Side-chain swaps in a nanobody designed against XisI

The target was the XisI protein from Cyanobacteriota: MDSLDNYYEVIKSILVEYAKLPYAHGKLERKLVIGEDRRNYVLLTVGELKGKRVHSCIVHLEVVGDKIWIHEDGLEDGITDDLLRAGIPQNKIVLGFYLPHIRRYTEFAVN

The starting binder was a 113-residue nanobody: QVQLQESGGGLVQAGGSLRLSCAASGNTSGIKNMGWYRQAPGKEREFVAAIYGNGLTAYADSVKGRFTISRDNAKNTVYLQMNSLKPEDTAVYYCASDNEEYWGQGTQVTVSS

This is the structural model for those sequences.
């Protein structure tokens, strides 16, 4: 299994579990969207709350080269610990939500 | 539109502590990324610390171990606890958000020897 296939299985497994979580208010749901090339993974909140349409990105991960870029992470405790527990090394994770000059001050990859 | 307001600056003796606050107001629902920068007279603005919505932090080497950034998401407020202050920490401290799109007006920190 190459790294792309391994990343697919890891990311899908993690995000499917988040997508199953119920909302307290039954008009909201989570949707997992996976790109056909297995590189982009988007977890959305969609639906209605108090009469207003809700559509927002909870998580956006992208596999670029041999690394997983985190473009958006709206989970309360973040997704990085889930990735680490699943065996993804810190040097294969890029915090895409930080500007490049900030990333070097983290324990994750710069690019 | 987002407005950032810093507070907590002042004059302090070397070795002392200060706590800066930055309150965000306006259309704050999309703010995920907040941080602190500083600029001493005649120098370029430099990065100090950042915190993302999931709690992940970054610190410049010159402040790591002495400064702590934290946030209160319910108040849309970020804090910078500055301990073991040195004269070289003297600067105007700026709050920034959304990948440096929004900036506060700054708060002066002066550390006397």

Numbering runs sequentially along each chain, with no antibody scheme. The site on XisI combined an acidic stretch, Glu72 to Gly78, with a largely hydrophobic surface formed by Leu95, Phe97, Tyr98, Leu99, Ile102 and Tyr105. The nanobody's CDR2 loop spanned both, with CDR1, CDR3 and the framework alongside. All structures and effects on binding were computed, not measured. Each round began from the parent sequence, the best design up to then.

Round one put arginine in place of Gly55, a CDR2 residue with no steady target contact. The parent sequence was predicted to be matched as a binder. Arginine lay against the target's Asp77 without forming a salt bridge, while the binder's Asn54 lost hold of the target's Asp73. Gains and losses may have cancelled, and the glycine stayed.

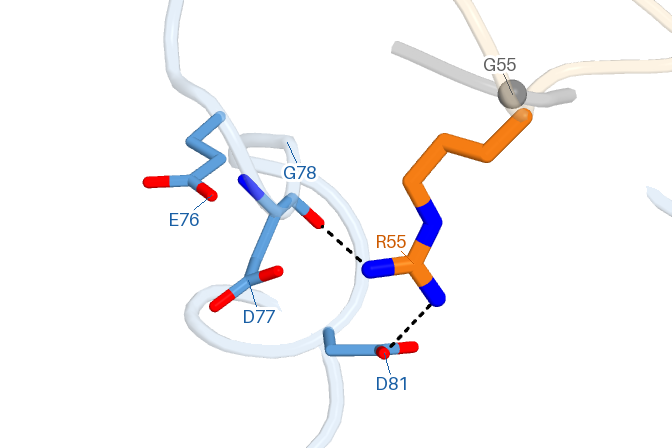
Arginine in place of Gly55 near the target's Glu76, Asp77 and Gly78, with the old side chain gray, the new one orange and target residues blue. Dashes in these pictures mark polar contacts in a single prediction; some don't hold up in repeat predictions, and the text doesn't count them.

Round two tried glutamate in place of Asn33 in CDR1, which had touched the target's Tyr98 and hydrogen-bonded to its Phe97 backbone. The modelled complex became more stable, and the swap was kept. Glutamate retained only the Tyr98 contact, but the binder's Asn99 took over bonding to Phe97 and its Tyr52 gained a hydrogen bond to the target's Glu72. The benefit may have come from this rearrangement, although framework Tyr37 lost its bond to the target's His101.

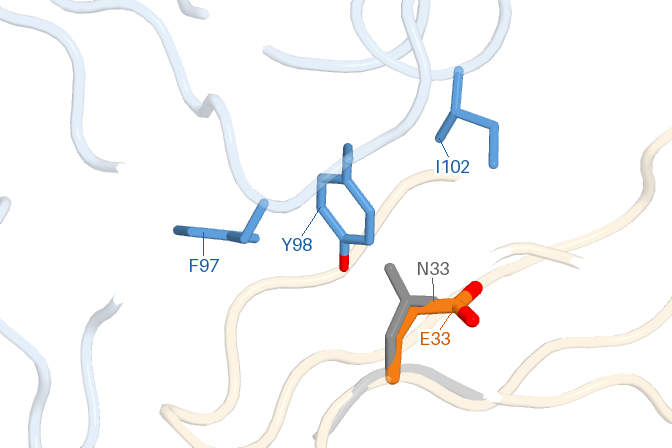
Glutamate in place of Asn33, with the target's Phe97, Tyr98 and Ile102.

Round three placed tryptophan at CDR2's Tyr52, which had hydrogen-bonded to the target's Glu72 and rested against Asp73, Phe97 and Tyr98. For predicted binding, this was very harmful. Tryptophan kept the aromatic contacts but lost both acidic partners, and the binder's Glu33 left Tyr98. Tyrosine probably suited this boundary by offering a ring to one surface and a hydroxyl to the other.

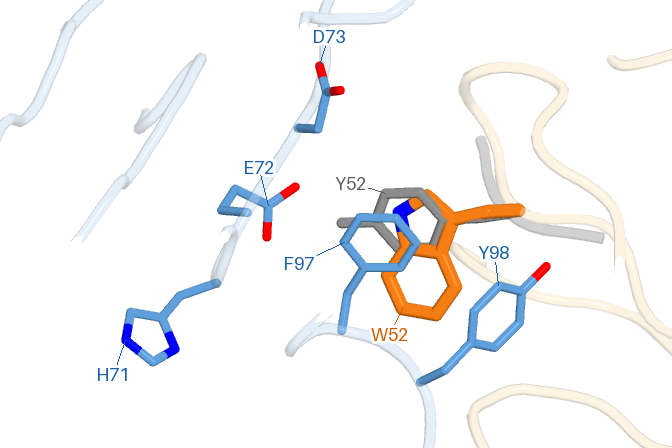
Tryptophan in place of Tyr52, with the target's Glu72, Asp73, Phe97 and Tyr98.

Round four combined leucine in place of that same Tyr52 with serine in place of Ile51, which had only grazed the target's Tyr98. The parent sequence was predicted to be by far the better binder. The variant could not be placed reliably on the target. Losing the tyrosine's ring and hydroxyl was a plausible cause, but so was losing an isoleucine that usually supports the nanobody fold.

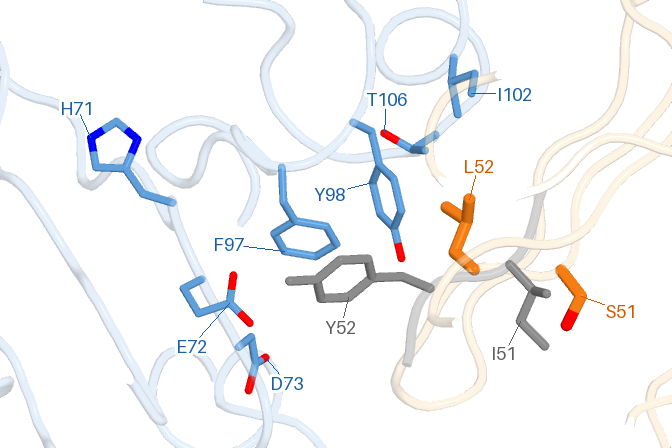
Serine in place of Ile51 and leucine in place of Tyr52, with the target's Glu72, Asp73, Phe97 and Tyr98.

Round five put tyrosine in place of Ala58, a CDR2 residue resting against the target's Tyr105. The complex was computed to be much less stable. No dependable binding arrangement emerged, perhaps because the large ring could not fit where a methyl group had sat.

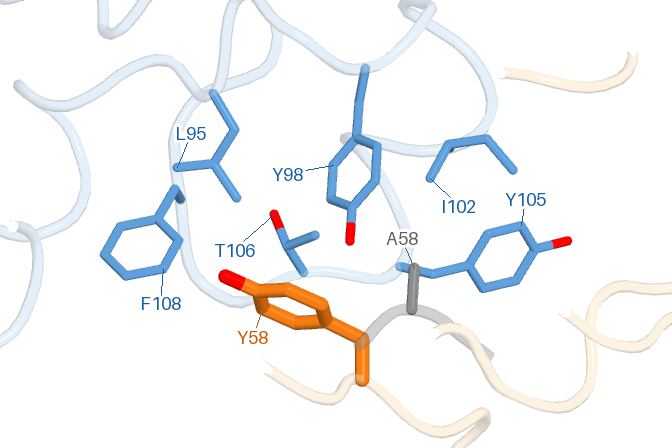
Tyrosine in place of Ala58, with the target's Tyr98, Ile102, Tyr105 and Thr106.

Round six tried asparagine in place of Leu56 in CDR2, which had touched the target's Thr80 and Leu95 and bonded through its backbone to Tyr98. For predicted binding, the swap was inconsequential, and it was not kept. Asparagine settled against Phe97 and Tyr98 and added a hydrogen bond to the latter, while the binder's Tyr52 lost its backbone bond there. Polar contact apparently could stand in for leucine's hydrophobic packing.

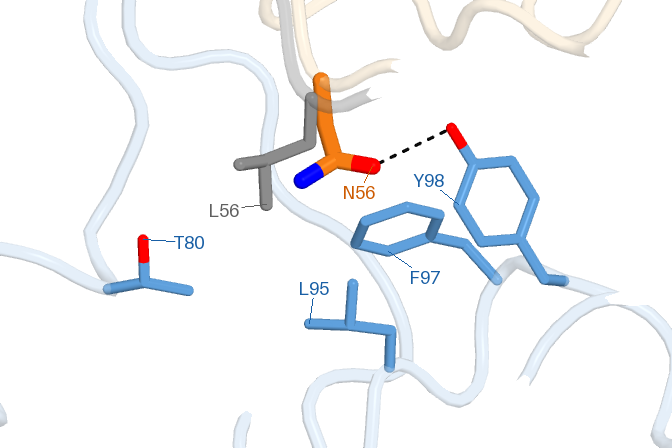
Asparagine in place of Leu56, with the target's Thr80, Leu95, Phe97 and Tyr98.

Round seven introduced arginine in place of Gly53, a CDR2 residue that had made no lasting target contact. The variant was predicted to outperform the parent sequence and replaced it. Arginine formed a salt bridge with the target's Glu72 and lay against Gly74. Its long, positive side chain likely complemented the acidic stretch without costing existing contacts.

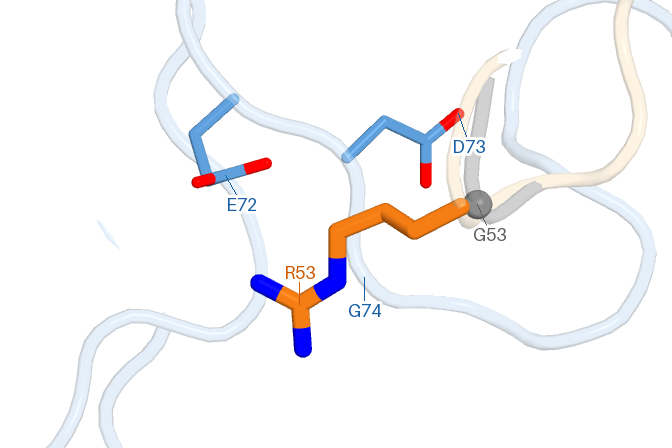
Arginine in place of Gly53, with the target's Glu72, Asp73 and Gly74.

Round eight paired tryptophan in place of Leu56 with serine in place of Thr57. The leucine had lain against the target's Thr80, Leu95 and Phe97, while the threonine had brushed Tyr98 and Thr106. The modelled complex was far less stable. Tryptophan reached the target's Phe108 but lost Leu95 and Phe97, serine still only skimmed Tyr98, and the binder's Asn54 left the target's Gly78. The bulky ring may have displaced the loop, though neither swap was tested alone.

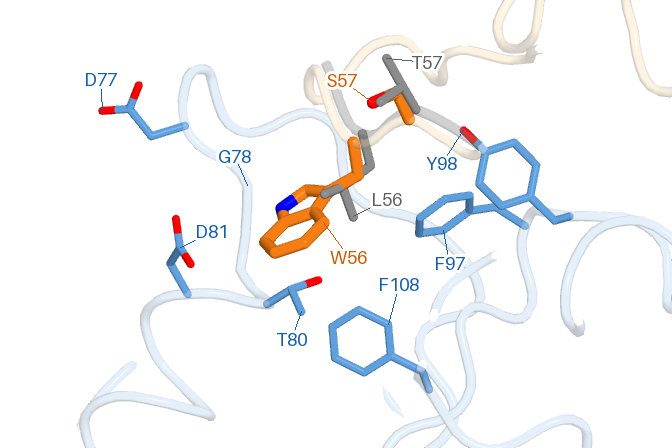
Tryptophan in place of Leu56 and serine in place of Thr57, with the target's Thr80, Phe97, Tyr98 and Phe108.

Round nine put phenylalanine alone in place of Leu56, with the same leucine contacts at stake. This was harmful to predicted binding. The ring met the target's Leu95, Thr106 and Phe108 but left Thr80 and Phe97, and the binder's Asn54, Ala58 and Asn99 lost contacts too. Accommodating an aromatic side chain here seemed to disturb the wider interface.

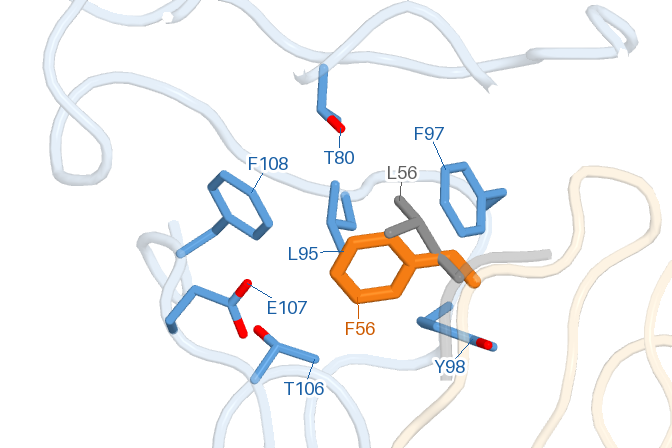
Phenylalanine in place of Leu56, with the target's Leu95, Phe97, Thr106 and Phe108.

Round ten tried glutamine in place of Ala58, the binder's small contact with the target's Tyr105. The parent sequence was expected to bind far better. Glutamine touched the target's Tyr98, Ile102 and Thr106 instead, while the binder's Ala50, Tyr52 and Leu56 each gave up contact, despite some new hydrogen bonds elsewhere. Like tyrosine, it was probably too long for the space.

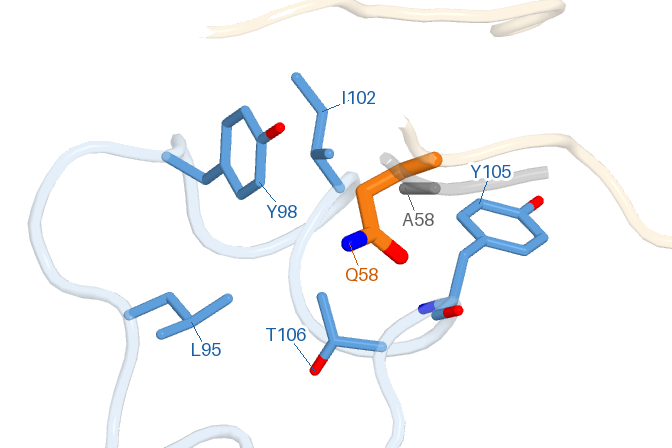
Glutamine in place of Ala58, with the target's Tyr98, Ile102, Tyr105 and Thr106.

Round eleven put proline in place of CDR2's Asn54, which had hydrogen-bonded to the target's Asp73 and touched Gly78. The computed complex was less stable. Proline made no steady contact, and the neighboring Arg53 lost its salt bridge to the target's Glu72. Since the Asp73 bond had vanished harmlessly in round one, a reshaped loop was the likelier cause.

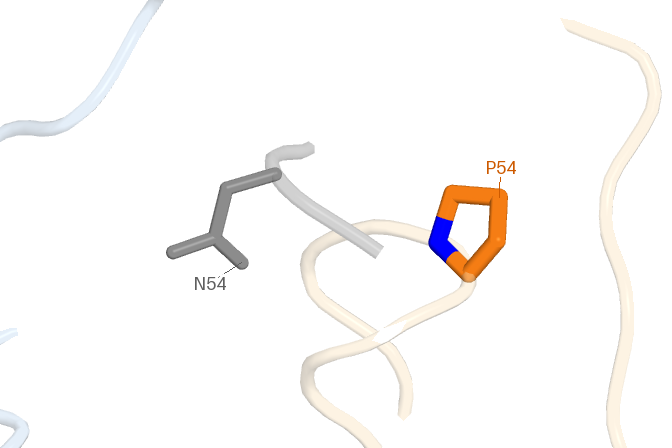
Proline in place of Asn54, with the old binder laid onto the new pose and no target residue close enough to draw.

Round twelve placed serine at Asn99 in CDR3, which had touched the target's Leu99 and bonded to its Phe97 backbone. The predicted effect on binding was negligible, and asparagine stayed. Serine kept the Leu99 contact without the hydrogen bond, suggesting that this bond contributed little by itself.

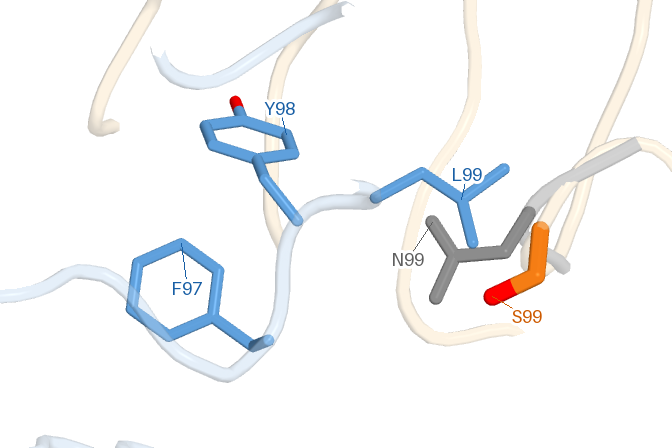
Serine in place of Asn99, with the target's Phe97, Tyr98 and Leu99.

Round thirteen tried proline in place of Ala58, beside the target's Tyr105. The variant was predicted to match the parent sequence, which was retained. Proline preserved that contact and added the target's Tyr98, Ile102 and Thr106. Its compact ring apparently fitted where longer side chains had not, though the extra contacts brought no advantage.

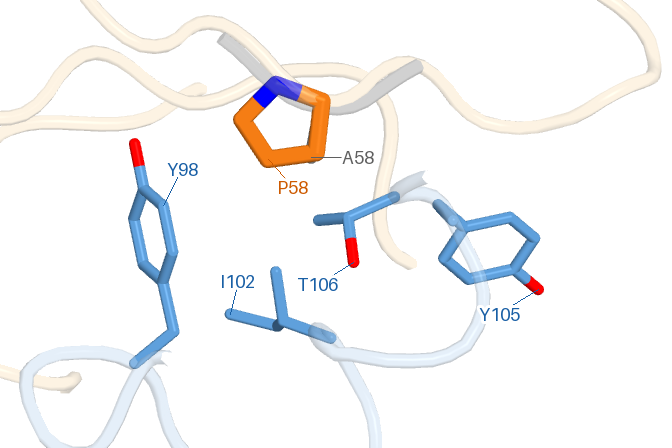
Proline in place of Ala58, with the target's Tyr98, Ile102, Tyr105 and Thr106.

Round fourteen combined tryptophan in place of Arg53, the salt-bridge partner of the target's Glu72, with glutamate in place of Asp98, a CDR3 residue without steady target contact. The modelled complex lost stability. Tryptophan still touched the target's Gly74, but the salt bridge and the binder's Tyr52 bond to Glu72 were gone, and the new glutamate found no partner. The weaker hold on Glu72 was the likely cause, although the swaps were not separated.

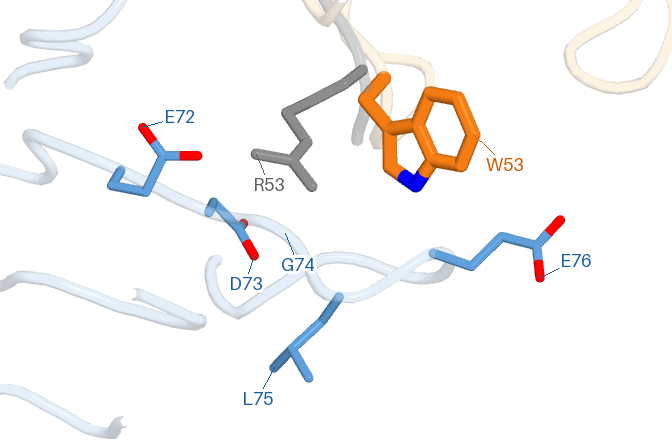
Tryptophan in place of Arg53, with the target's Glu72, Asp73 and Gly74.

Round fifteen put glycine in place of Arg53, which had engaged the target's Glu72 and Gly74, and arginine in place of the non-contacting Gly55. The pair was harmful to predicted binding. Gly53 made no steady contact, while Arg55 again lay against the target's Asp77 and the binder's Asn54 again left Asp73. Read with rounds one and seven, this suggested that the charge helped only where it could pair with Glu72.

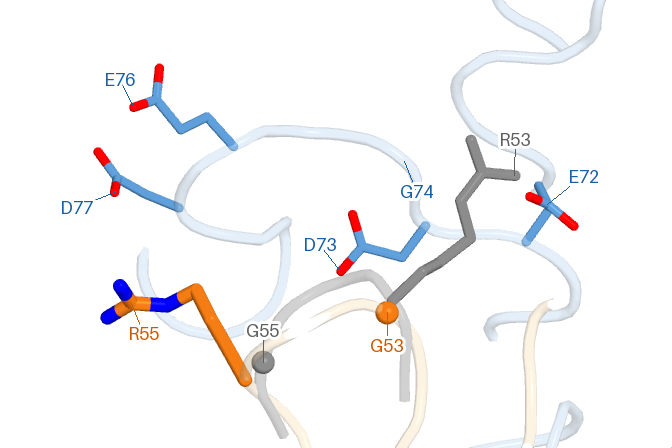
Glycine in place of Arg53 and arginine in place of Gly55, with the target's Glu72, Gly74 and Asp77.

Round sixteen paired valine in place of Ile31, a CDR1 residue with no steady target contact, with serine in place of Leu56, which had touched the target's Thr80, Leu95 and Phe97. The variant was predicted to outperform the parent sequence, and both swaps were kept. Serine nestled against the target's Phe97 and Tyr98, keeping the backbone bond to Tyr98 and adding a side-chain one, while valine stayed out of contact. The binder's Ala50 contact and Tyr52 backbone bond with Tyr98 were lost. Serine's small size may have helped, but asparagine had made similar contacts without a gain, so an indirect contribution from valine remained possible.

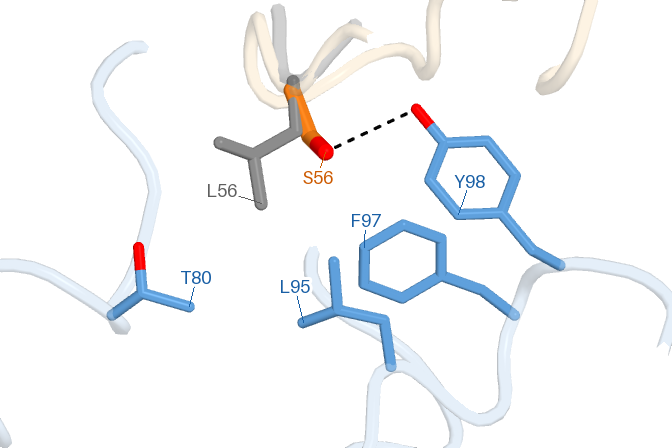
Serine in place of Leu56, with the target's Thr80, Leu95, Phe97 and Tyr98.

The best design overall carried Val31, Glu33, Arg53 and Ser56. It had a confidently modelled interface and was predicted to bind far better than the start.

Its sequence was: QVQLQESGGGLVQAGGSLRLSCAASGNTSGVKEMGWYRQAPGKEREFVAAIYRNGSTAYADSVKGRFTISRDNAKNTVYLQMNSLKPEDTAVYYCASDNEEYWGQGTQVTVSS

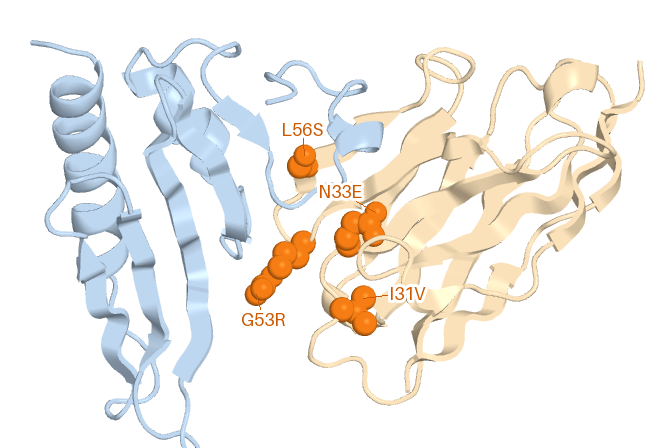
The whole final complex, with the target pale blue, the binder pale orange and side chains that differ from the start as orange spheres.

Against XisI, the predictions favored a binder that held both the acidic Glu72 and the aromatic Phe97 and Tyr98. On the nanobody, that meant tyrosine at 52 to span them, arginine at 53 to join Lys32 in pairing with Glu72, and glutamate at 33 against Tyr98. Position 56 accepted leucine or a small polar residue, with serine in the best design, and position 58 needed something as compact as alanine or proline. The binder's Phe47 covered the target's Ile102 and Tyr105, and its Glu100 met Leu99 and His101, though neither was varied. The predictions argued against replacing Tyr52, removing the charge at 53, putting proline at 54, or adding aromatic bulk at 56 or long side chains at 58.